A minibinder for a Burkholderia HrpB1/HrpK family protein

A helical surface that mixes hydrocarbon with charged groups sets a binder two tasks: to shield the nonpolar side chains from water, and to leave the polar ones either solvated or paired. The target here, a type III secretion system HrpB1/HrpK family protein from Burkholderia, presents such a surface to a 65-residue minibinder with two helices.

Target sequence: MTDPSTIHDAWQAARQQGREAEAEALLQQLHAEAPASRESLTLRLCACIERGDYLDALHLASSAEGERFPELKALALYFLDDPLWRGIAQGLADDANPHVAMAMRKLLEEAPAGA

Starting binder: PPRRFVTEEELREAHERLEAVARRFREELRRNGGSASPEAVEEFRRAFLGFLRVRFLAAAWLDAQ

Here is the predicted structure of the unmutated complex.
Amino acid sequence: MTDPSTIHDAWQAARQQGREAEAEALLQQLHAEAPASRESLTLRLCACIERGDYLDALHLASSAEGERFPELKALALYFLDDPLWRGIAQGLADDANPHVAMAMRKLLEEAPAGA
Amino acid sequence: PPRRFVTEEELREAHERLEAVARRFREELRRNGGSASPEAVEEFRRAFLGFLRVRFLAAAWLDAQ
């Protein structure tokens, strides 16, 4: 089983160098090893956002698999400048997963006003 | 050992980077009467994306607990 830290580092390096096919292959490898996991969907969502494909990110977050992780929809809506993200983030500010809660509270505190 | 995508150092670094960018962004807003350049907005959004990515990956590690 491939070490997850290695996949993340390789994905970041490929994205930074503009090697989209390599980055996509790494995401498909992660999907094969951990299908519909939080980590797989998170990296796929971030790849969409980095390409500027915000509607694709929202579609991913709104899929049956993506709905398991509502923070993904909040992030996609944030980049779409859709104020619905705030309501979702507020509902997650006390989520049982402390990393989700902390992330959503930070987003609510620091988001740009003109977004 | 747990399946970890990011280290505690990476979490700290992303948080510190976001806070530094946020301070610059808030200062620009203050100087310019509540507006910021498109470049400043983009820098801030990128810093947030990086911060949120590592936090969501840390959330995934906790799922494995």
């Amino acid at each position: 089983m491939t070490d997850p830290s290695t996949i993340h580092d390789a994905w970041q390096a490929a994205r930074q160098q503009g090697r989209e096919a390599e980055a996509e292959a790494l995401l498909q490898q992660l999907h094969a090893e951990a299908p519909a996991s939080r980590e797989s969907l998170t990296l796929r969502l971030c790849a969409c956002i980095e390409r500027g494909d915000y509607l694709d990110a929202l579609h991913l977050a709104s899929s049956a698999e993506g709905e398991r992780f509502p923070e993904l929809k909040a992030l996609a809506l944030y980049f779409l400048d859709d104020p619905l993200w705030r309501g979702i983030a507020q509902g997650l500010a006390d989520d049982a997963n402390p990393h989700v809660a902390m992330a959503m509270r930070k987003l609510l505190e620091e988001a740009p006003a003109g977004a | 050992p747990p399946r970890r995508f990011v280290t505690e150092e990476e979490l700290r670094e992303a948080h510190e980077r976001l806070e530094a960018v946020a301070r610059r962004f808030r200062e620009e807003l203050r100087r310019n009467g509540g507006s910021a350049s498109p470049e400043a907005v983009e820098e801030f959004r990128r810093a947030f994306l990086g911060f949120l990515r590592v936090r969501f990956l840390a959330a995934a590690w906790l799922d494995a607990q």

All structures and binding outcomes described here are computed predictions, not measurements. Substitutions always refer to the binder. Each mutant is made from and compared with the current lead, initially the starting binder.

1. For binding, p.Phe44His with p.Arg53Glu is predicted to be inconsequential. On helix 2, binder Arg53 lies against target Trp11, Leu43 and Cys46, hydrogen-bonds to His8 and pairs with Glu50. Glutamate keeps the Cys46 contact and faces the like charge of Glu50, but finds a salt bridge to target Arg15, which may compensate. Binder His44 gives up the packing on target Pro112.

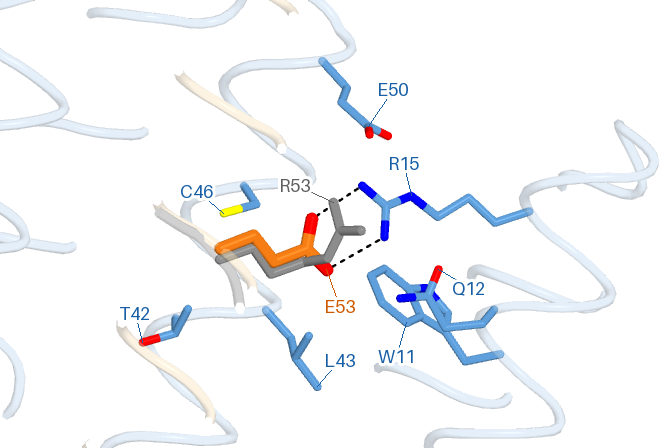
The p.Arg53Glu site, with the old side chain gray, the new one orange, and target residues including Trp11, Arg15, Cys46 and Glu50 blue. Here and below, any dashes link polar atoms that lie close in one sampled model; the text follows the consensus of the predictions, so the two can differ.

2. Against the current lead, p.Glu10Tyr with p.Ala60Ser is expected to tie on binding. Tyrosine removes a helix 1 charge near target Asp9, while serine on helix 2 hydrogen-bonds to target Glu39 but no longer rests on Arg38. These apparent electrostatic gains bring no net advantage.

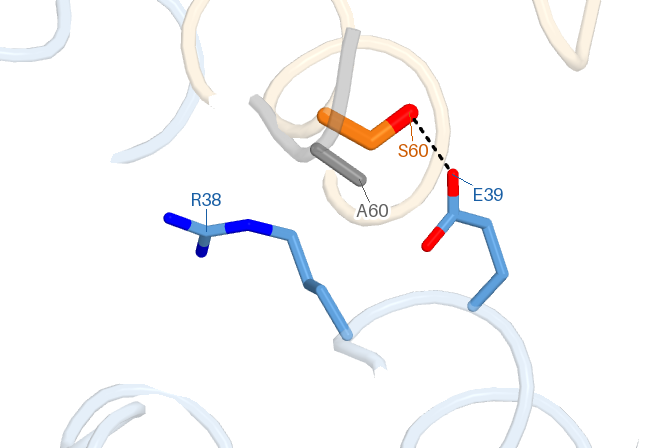
The p.Ala60Ser site beside target Arg38 and Glu39.

3. Following p.Arg3Ile, the binder is predicted to bind about as tightly as the current lead. In the N-terminal loop, arginine grazes target Pro4, whereas isoleucine lies against target Glu39. Binder Arg53 meanwhile loses its polar links to target His8 and Glu50, suggesting that they are dispensable.

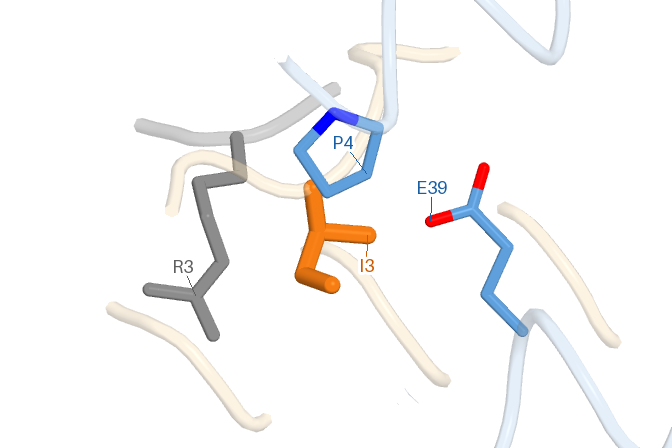
The p.Arg3Ile site with target Pro4 and Glu39.

4. If p.Arg53Leu and p.Asp63Tyr are made, predicted binding is severely compromised. The pair removes the helix 2 charges that form salt bridges with target Glu50 and Arg38, respectively. The mutant cannot be placed reliably on the target, so its contacts are unknown, and neither substitution can be blamed alone.

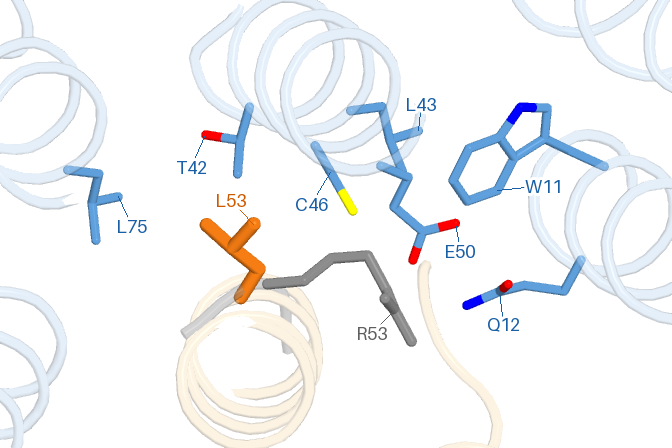
The p.Arg53Leu site among target Trp11, Leu43, Cys46 and Glu50.

5. Once p.Ala22Ser and p.Phe48Leu are introduced, the modelled interaction strengthens. On helix 1, serine turns a glancing contact with target Glu110 into a hydrogen bond. On helix 2, phenylalanine lies across target Lys106, Leu107 and Glu110, whereas leucine sits against Tyr78 and Leu107. Either the hydroxyl's pairing with a carboxylate or leucine's less polar setting could explain the gain. Both substitutions are carried forward.

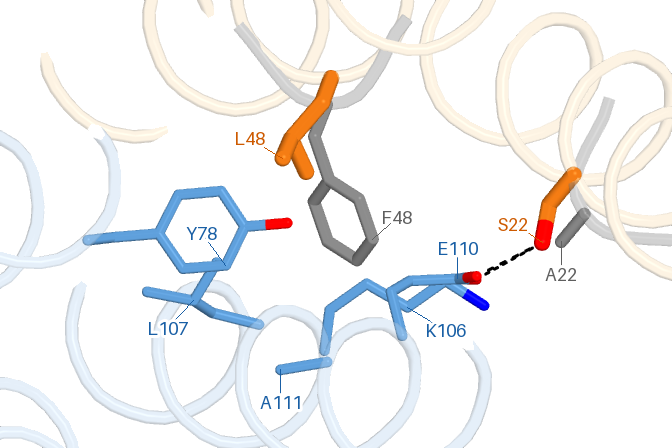
The p.Phe48Leu and p.Ala22Ser sites with target Tyr78, Lys106, Leu107 and Glu110.

6. For binding, p.Arg53Lys with p.Ala60Ser is predicted to be very harmful. No dependable arrangement of the complex emerges. Lysine preserves the charge but lacks the flat guanidinium group, which may matter beside target Trp11, Leu43 and Cys46. Serine is tolerated in mutant 2, so suspicion falls on lysine, although the background differs.

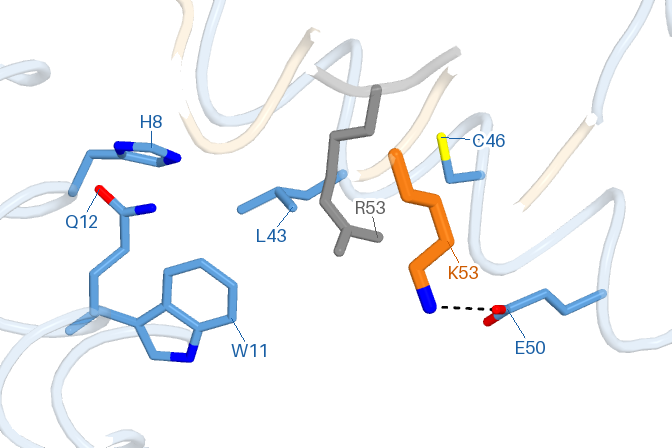
The p.Arg53Lys site with target His8, Trp11, Cys46 and Glu50.

7. Against the current lead, p.Arg26Tyr with p.Ala60His is expected to lose heavily on binding. Tyrosine cannot reproduce the salt bridge from helix 1 to target Glu110, and histidine may crowd the place where alanine meets target Arg38 and Glu39. Both explanations are tentative, since the mutant's placement is uncertain.

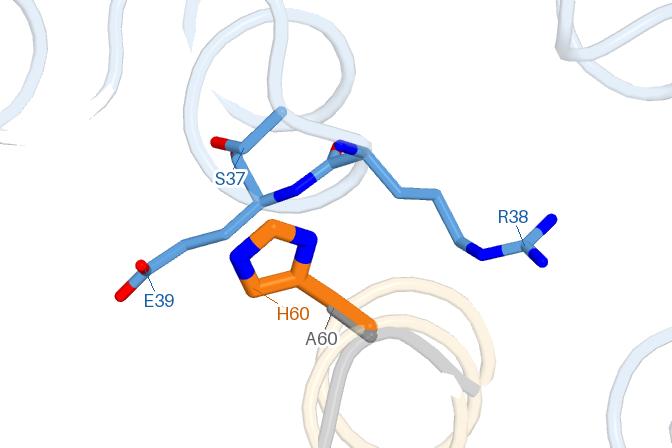
The p.Ala60His site, laid onto the current lead's pose, beside target Ser37, Arg38 and Glu39.

8. Following p.Arg55Gln, the binder is predicted to hold the target about as tightly as before. Glutamine on helix 2 preserves the hydrogen bond to target His99 and the contact with Ala103, while shedding packing against His99 and Met102. A positive charge appears unnecessary here, but the current lead stands.

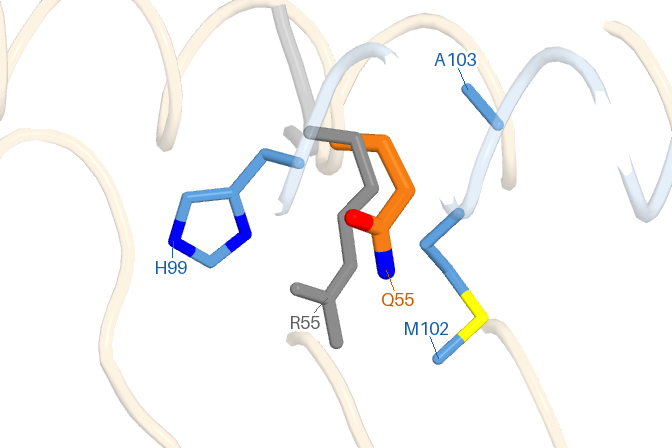
The p.Arg55Gln site with target His99, Met102 and Ala103.

9. If p.Arg53Leu and p.Arg55Ile are made, computed binding is compromised. Leucine retains target Trp11 and Cys46 but loses Leu43 and the Glu50 salt bridge. Isoleucine covers the same residues as arginine, without the hydrogen bond to target His99. Hydrocarbon alone seems insufficient at one or both positions.

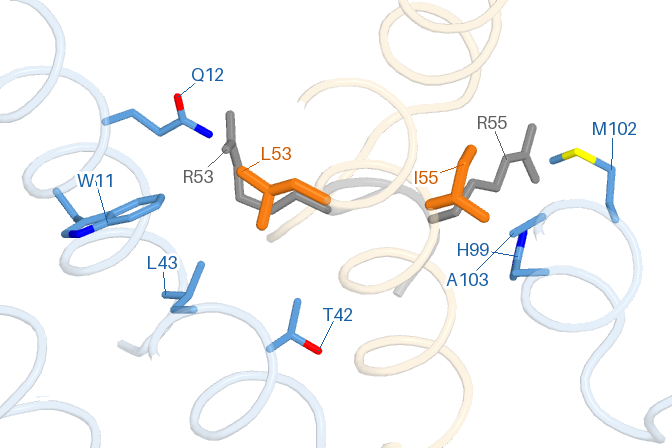
The p.Arg53Leu and p.Arg55Ile sites with target Trp11, Leu43, His99, Met102 and Ala103.

10. Once p.Arg4Pro is introduced, the predicted interaction strengthens, and this mutant becomes the current lead. Both side chains merely brush target Ser5, so the contacts do not explain the gain. Proline restricts backbone rotation and may help to order the binder's N-terminal loop.

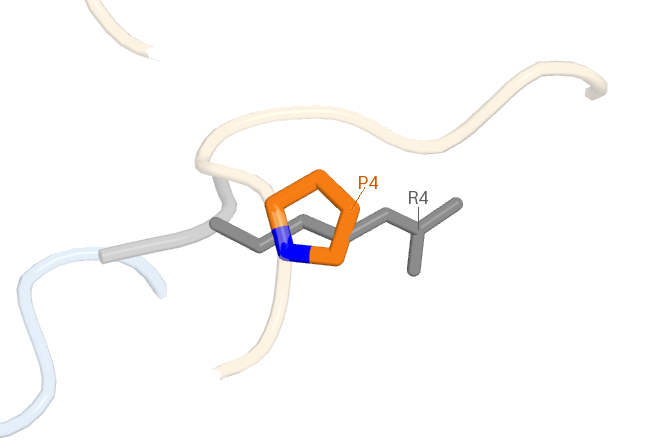
The p.Arg4Pro site, with no target residue near enough to be drawn.

11. For binding, p.Glu19Tyr with p.Phe56His is predicted to be highly damaging. Tyrosine on helix 1 forfeits a salt bridge to target Lys106 and finds no lasting partner. Binder Phe56, on helix 2, nests among target Thr42, Glu71, Leu72, Leu75, Ala103 and Met104, and histidine loses Leu72, Ala103 and Met104. A smaller, polar ring plausibly suits this largely nonpolar pocket poorly, though the missing salt bridge may contribute.

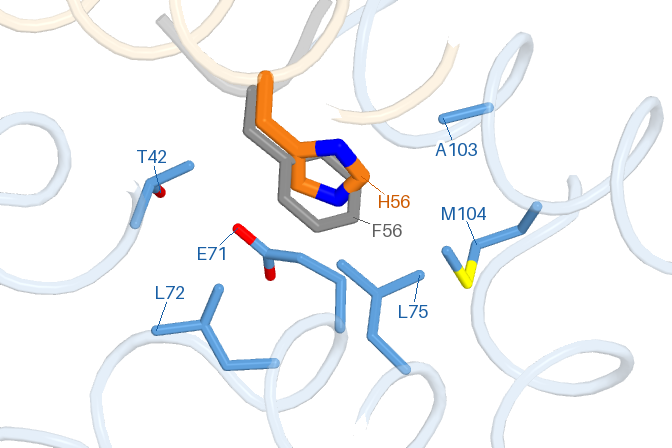
The p.Phe56His site among target Thr42, Glu71, Leu72, Leu75, Ala103 and Met104.

12. Against the current lead, p.Leu48Val is expected to tie on binding. The shorter valine still reaches target Tyr78 but not Leu107. New contacts elsewhere, including binder His15 with target Lys106 and binder Leu18 with target Glu110, may offset the loss. Leucine is retained.

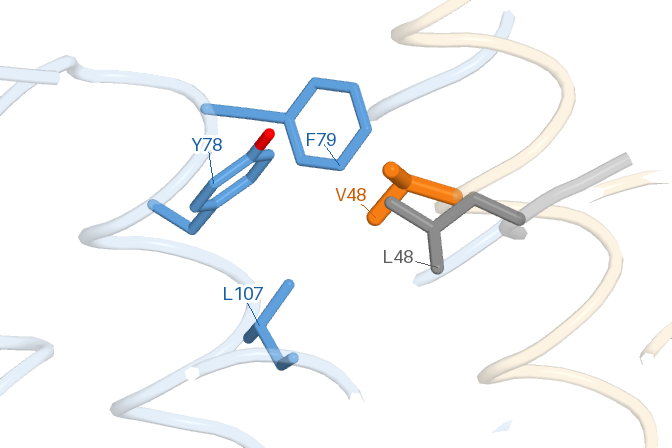
The p.Leu48Val site with target Tyr78, Phe79 and Leu107.

13. Following p.Phe56Ala and p.Ala58Leu, the binder is predicted to bind less tightly. Binder Ala56 abandons the ring's pocket contacts and touches target Phe69 instead. Nearby, binder Leu58 fails to maintain alanine's contact with target His99. The vacated pocket is a plausible cause, consistent with mutant 11, but again the effect is not isolated.

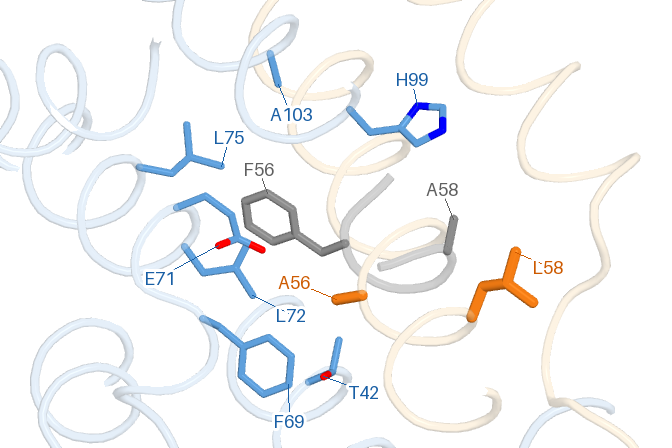
The p.Phe56Ala and p.Ala58Leu sites with target Phe69, Leu72, Leu75, His99 and Ala103.

14. If p.Leu52Val and p.Arg55Gln are made, modelled binding is improved, and both enter the current lead. Valine on helix 2 meets target Leu75 and Ala103, just as leucine does. Glutamine keeps the hydrogen bond to target His99 and shifts its packing from Met102 to His99 and Ala103. Since glutamine alone ties on an earlier lead, valine or the combination may allow a closer fit, although the contacts barely distinguish the designs.

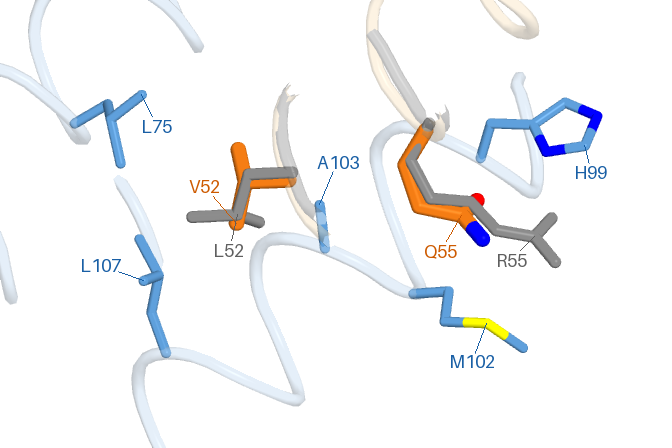
The p.Arg55Gln and p.Leu52Val sites with target Leu75, His99, Met102 and Ala103.

15. Once p.Phe5Glu and p.Asp63Leu are introduced, the predicted interaction weakens greatly. In the binder's loop, Phe5 spreads over target Pro4, Ser5, His8, Glu39 and Leu43, with a backbone hydrogen bond to His8; glutamate keeps only Ser5. At the end of helix 2, leucine loses aspartate's salt bridge to target Arg38 and hydrogen bond to Asn97. Either loss could be costly.

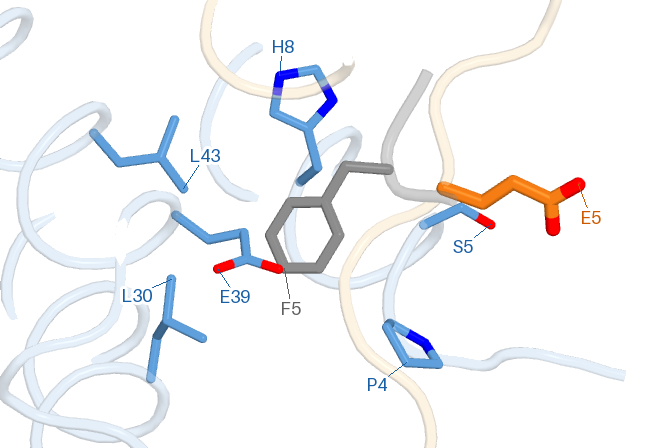
The p.Phe5Glu site with target Pro4, Ser5, His8, Glu39 and Leu43.

16. For binding, p.Ser22Ala with p.Phe44His is computed to make little difference. Alanine surrenders the hydrogen bond to target Glu110, while histidine supplies one and preserves phenylalanine's packing on that residue. One donor may simply stand in for the other. The current lead is unchanged.

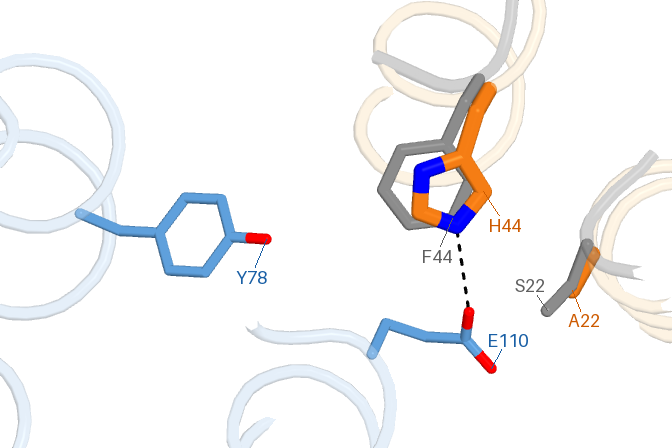
The p.Phe44His and p.Ser22Ala sites with target Tyr78 and Glu110.

17. Against the current lead, p.Arg3Ser with p.Leu57His is expected to lose on binding by a wide margin. Serine exchanges the loop's salt bridge to target Asp9 for a hydrogen bond and releases target Ser5. On helix 2, histidine hydrogen-bonds to target Glu39 but loses leucine's contact with Thr42, and binder Phe5 leaves target Leu43. Since mutant 3 tolerates losing the arginine, disturbed packing around histidine is a reasonable suspect, though the starting binder has no Asp9 bridge to lose.

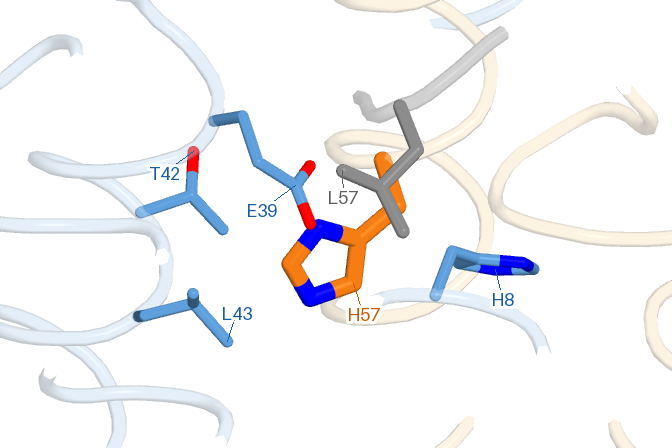
The p.Leu57His site with target His8, Glu39, Thr42 and Leu43.

The best design overall is mutant 14, carrying p.Arg4Pro, p.Ala22Ser, p.Phe48Leu, p.Leu52Val and p.Arg55Gln. Its predicted binding is far better than that of the starting binder, and its interface is modelled with confidence.

Final binder: PPRPFVTEEELREAHERLEAVSRRFREELRRNGGSASPEAVEEFRRALLGFVRVQFLAAAWLDAQ

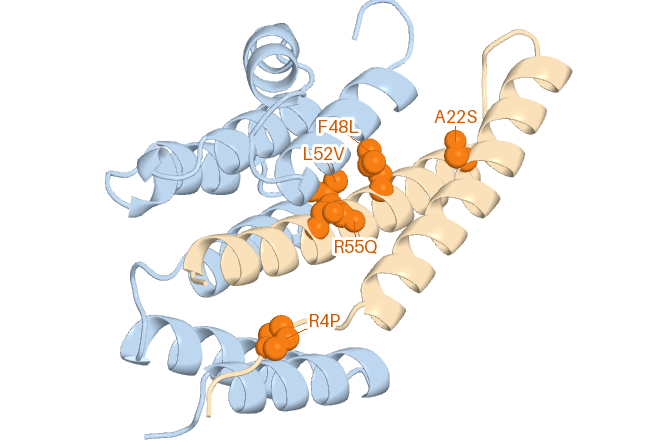
The whole final complex, with the target pale blue, the binder pale orange, and side chains that differ from the start as orange spheres.

The predictions favor an interface carried by a nonpolar face of binder helix 2: phenylalanine at 56 in the pocket around target Leu72, Leu75 and Met104, leucine at 57 against target Thr42 and Leu43, leucine or valine at 48, and valine at 52 alongside glutamine at 55. Binder Leu49, never varied, covers target Cys46, Ile49 and Phe79. In the binder's loop, they favor proline at 4 beside the broadly packed Phe5.

Around this core, the favored designs offer target Glu110 a hydrogen-bond donor from position 22 or 44 and target His99 a polar partner at 55. They also keep binder Glu19, Arg26 and Asp63 opposite target Lys106, Glu110 and Arg38. Position 60 stays small, and position 53 keeps arginine, although glutamate is tolerated in one pairing. Choices to avoid, with the caution that each is seen only in double mutants, are a smaller or polar residue at 56, histidine at 57 or 60, glutamate at 5, leucine or lysine at 53, and loss of the carboxylate at 63.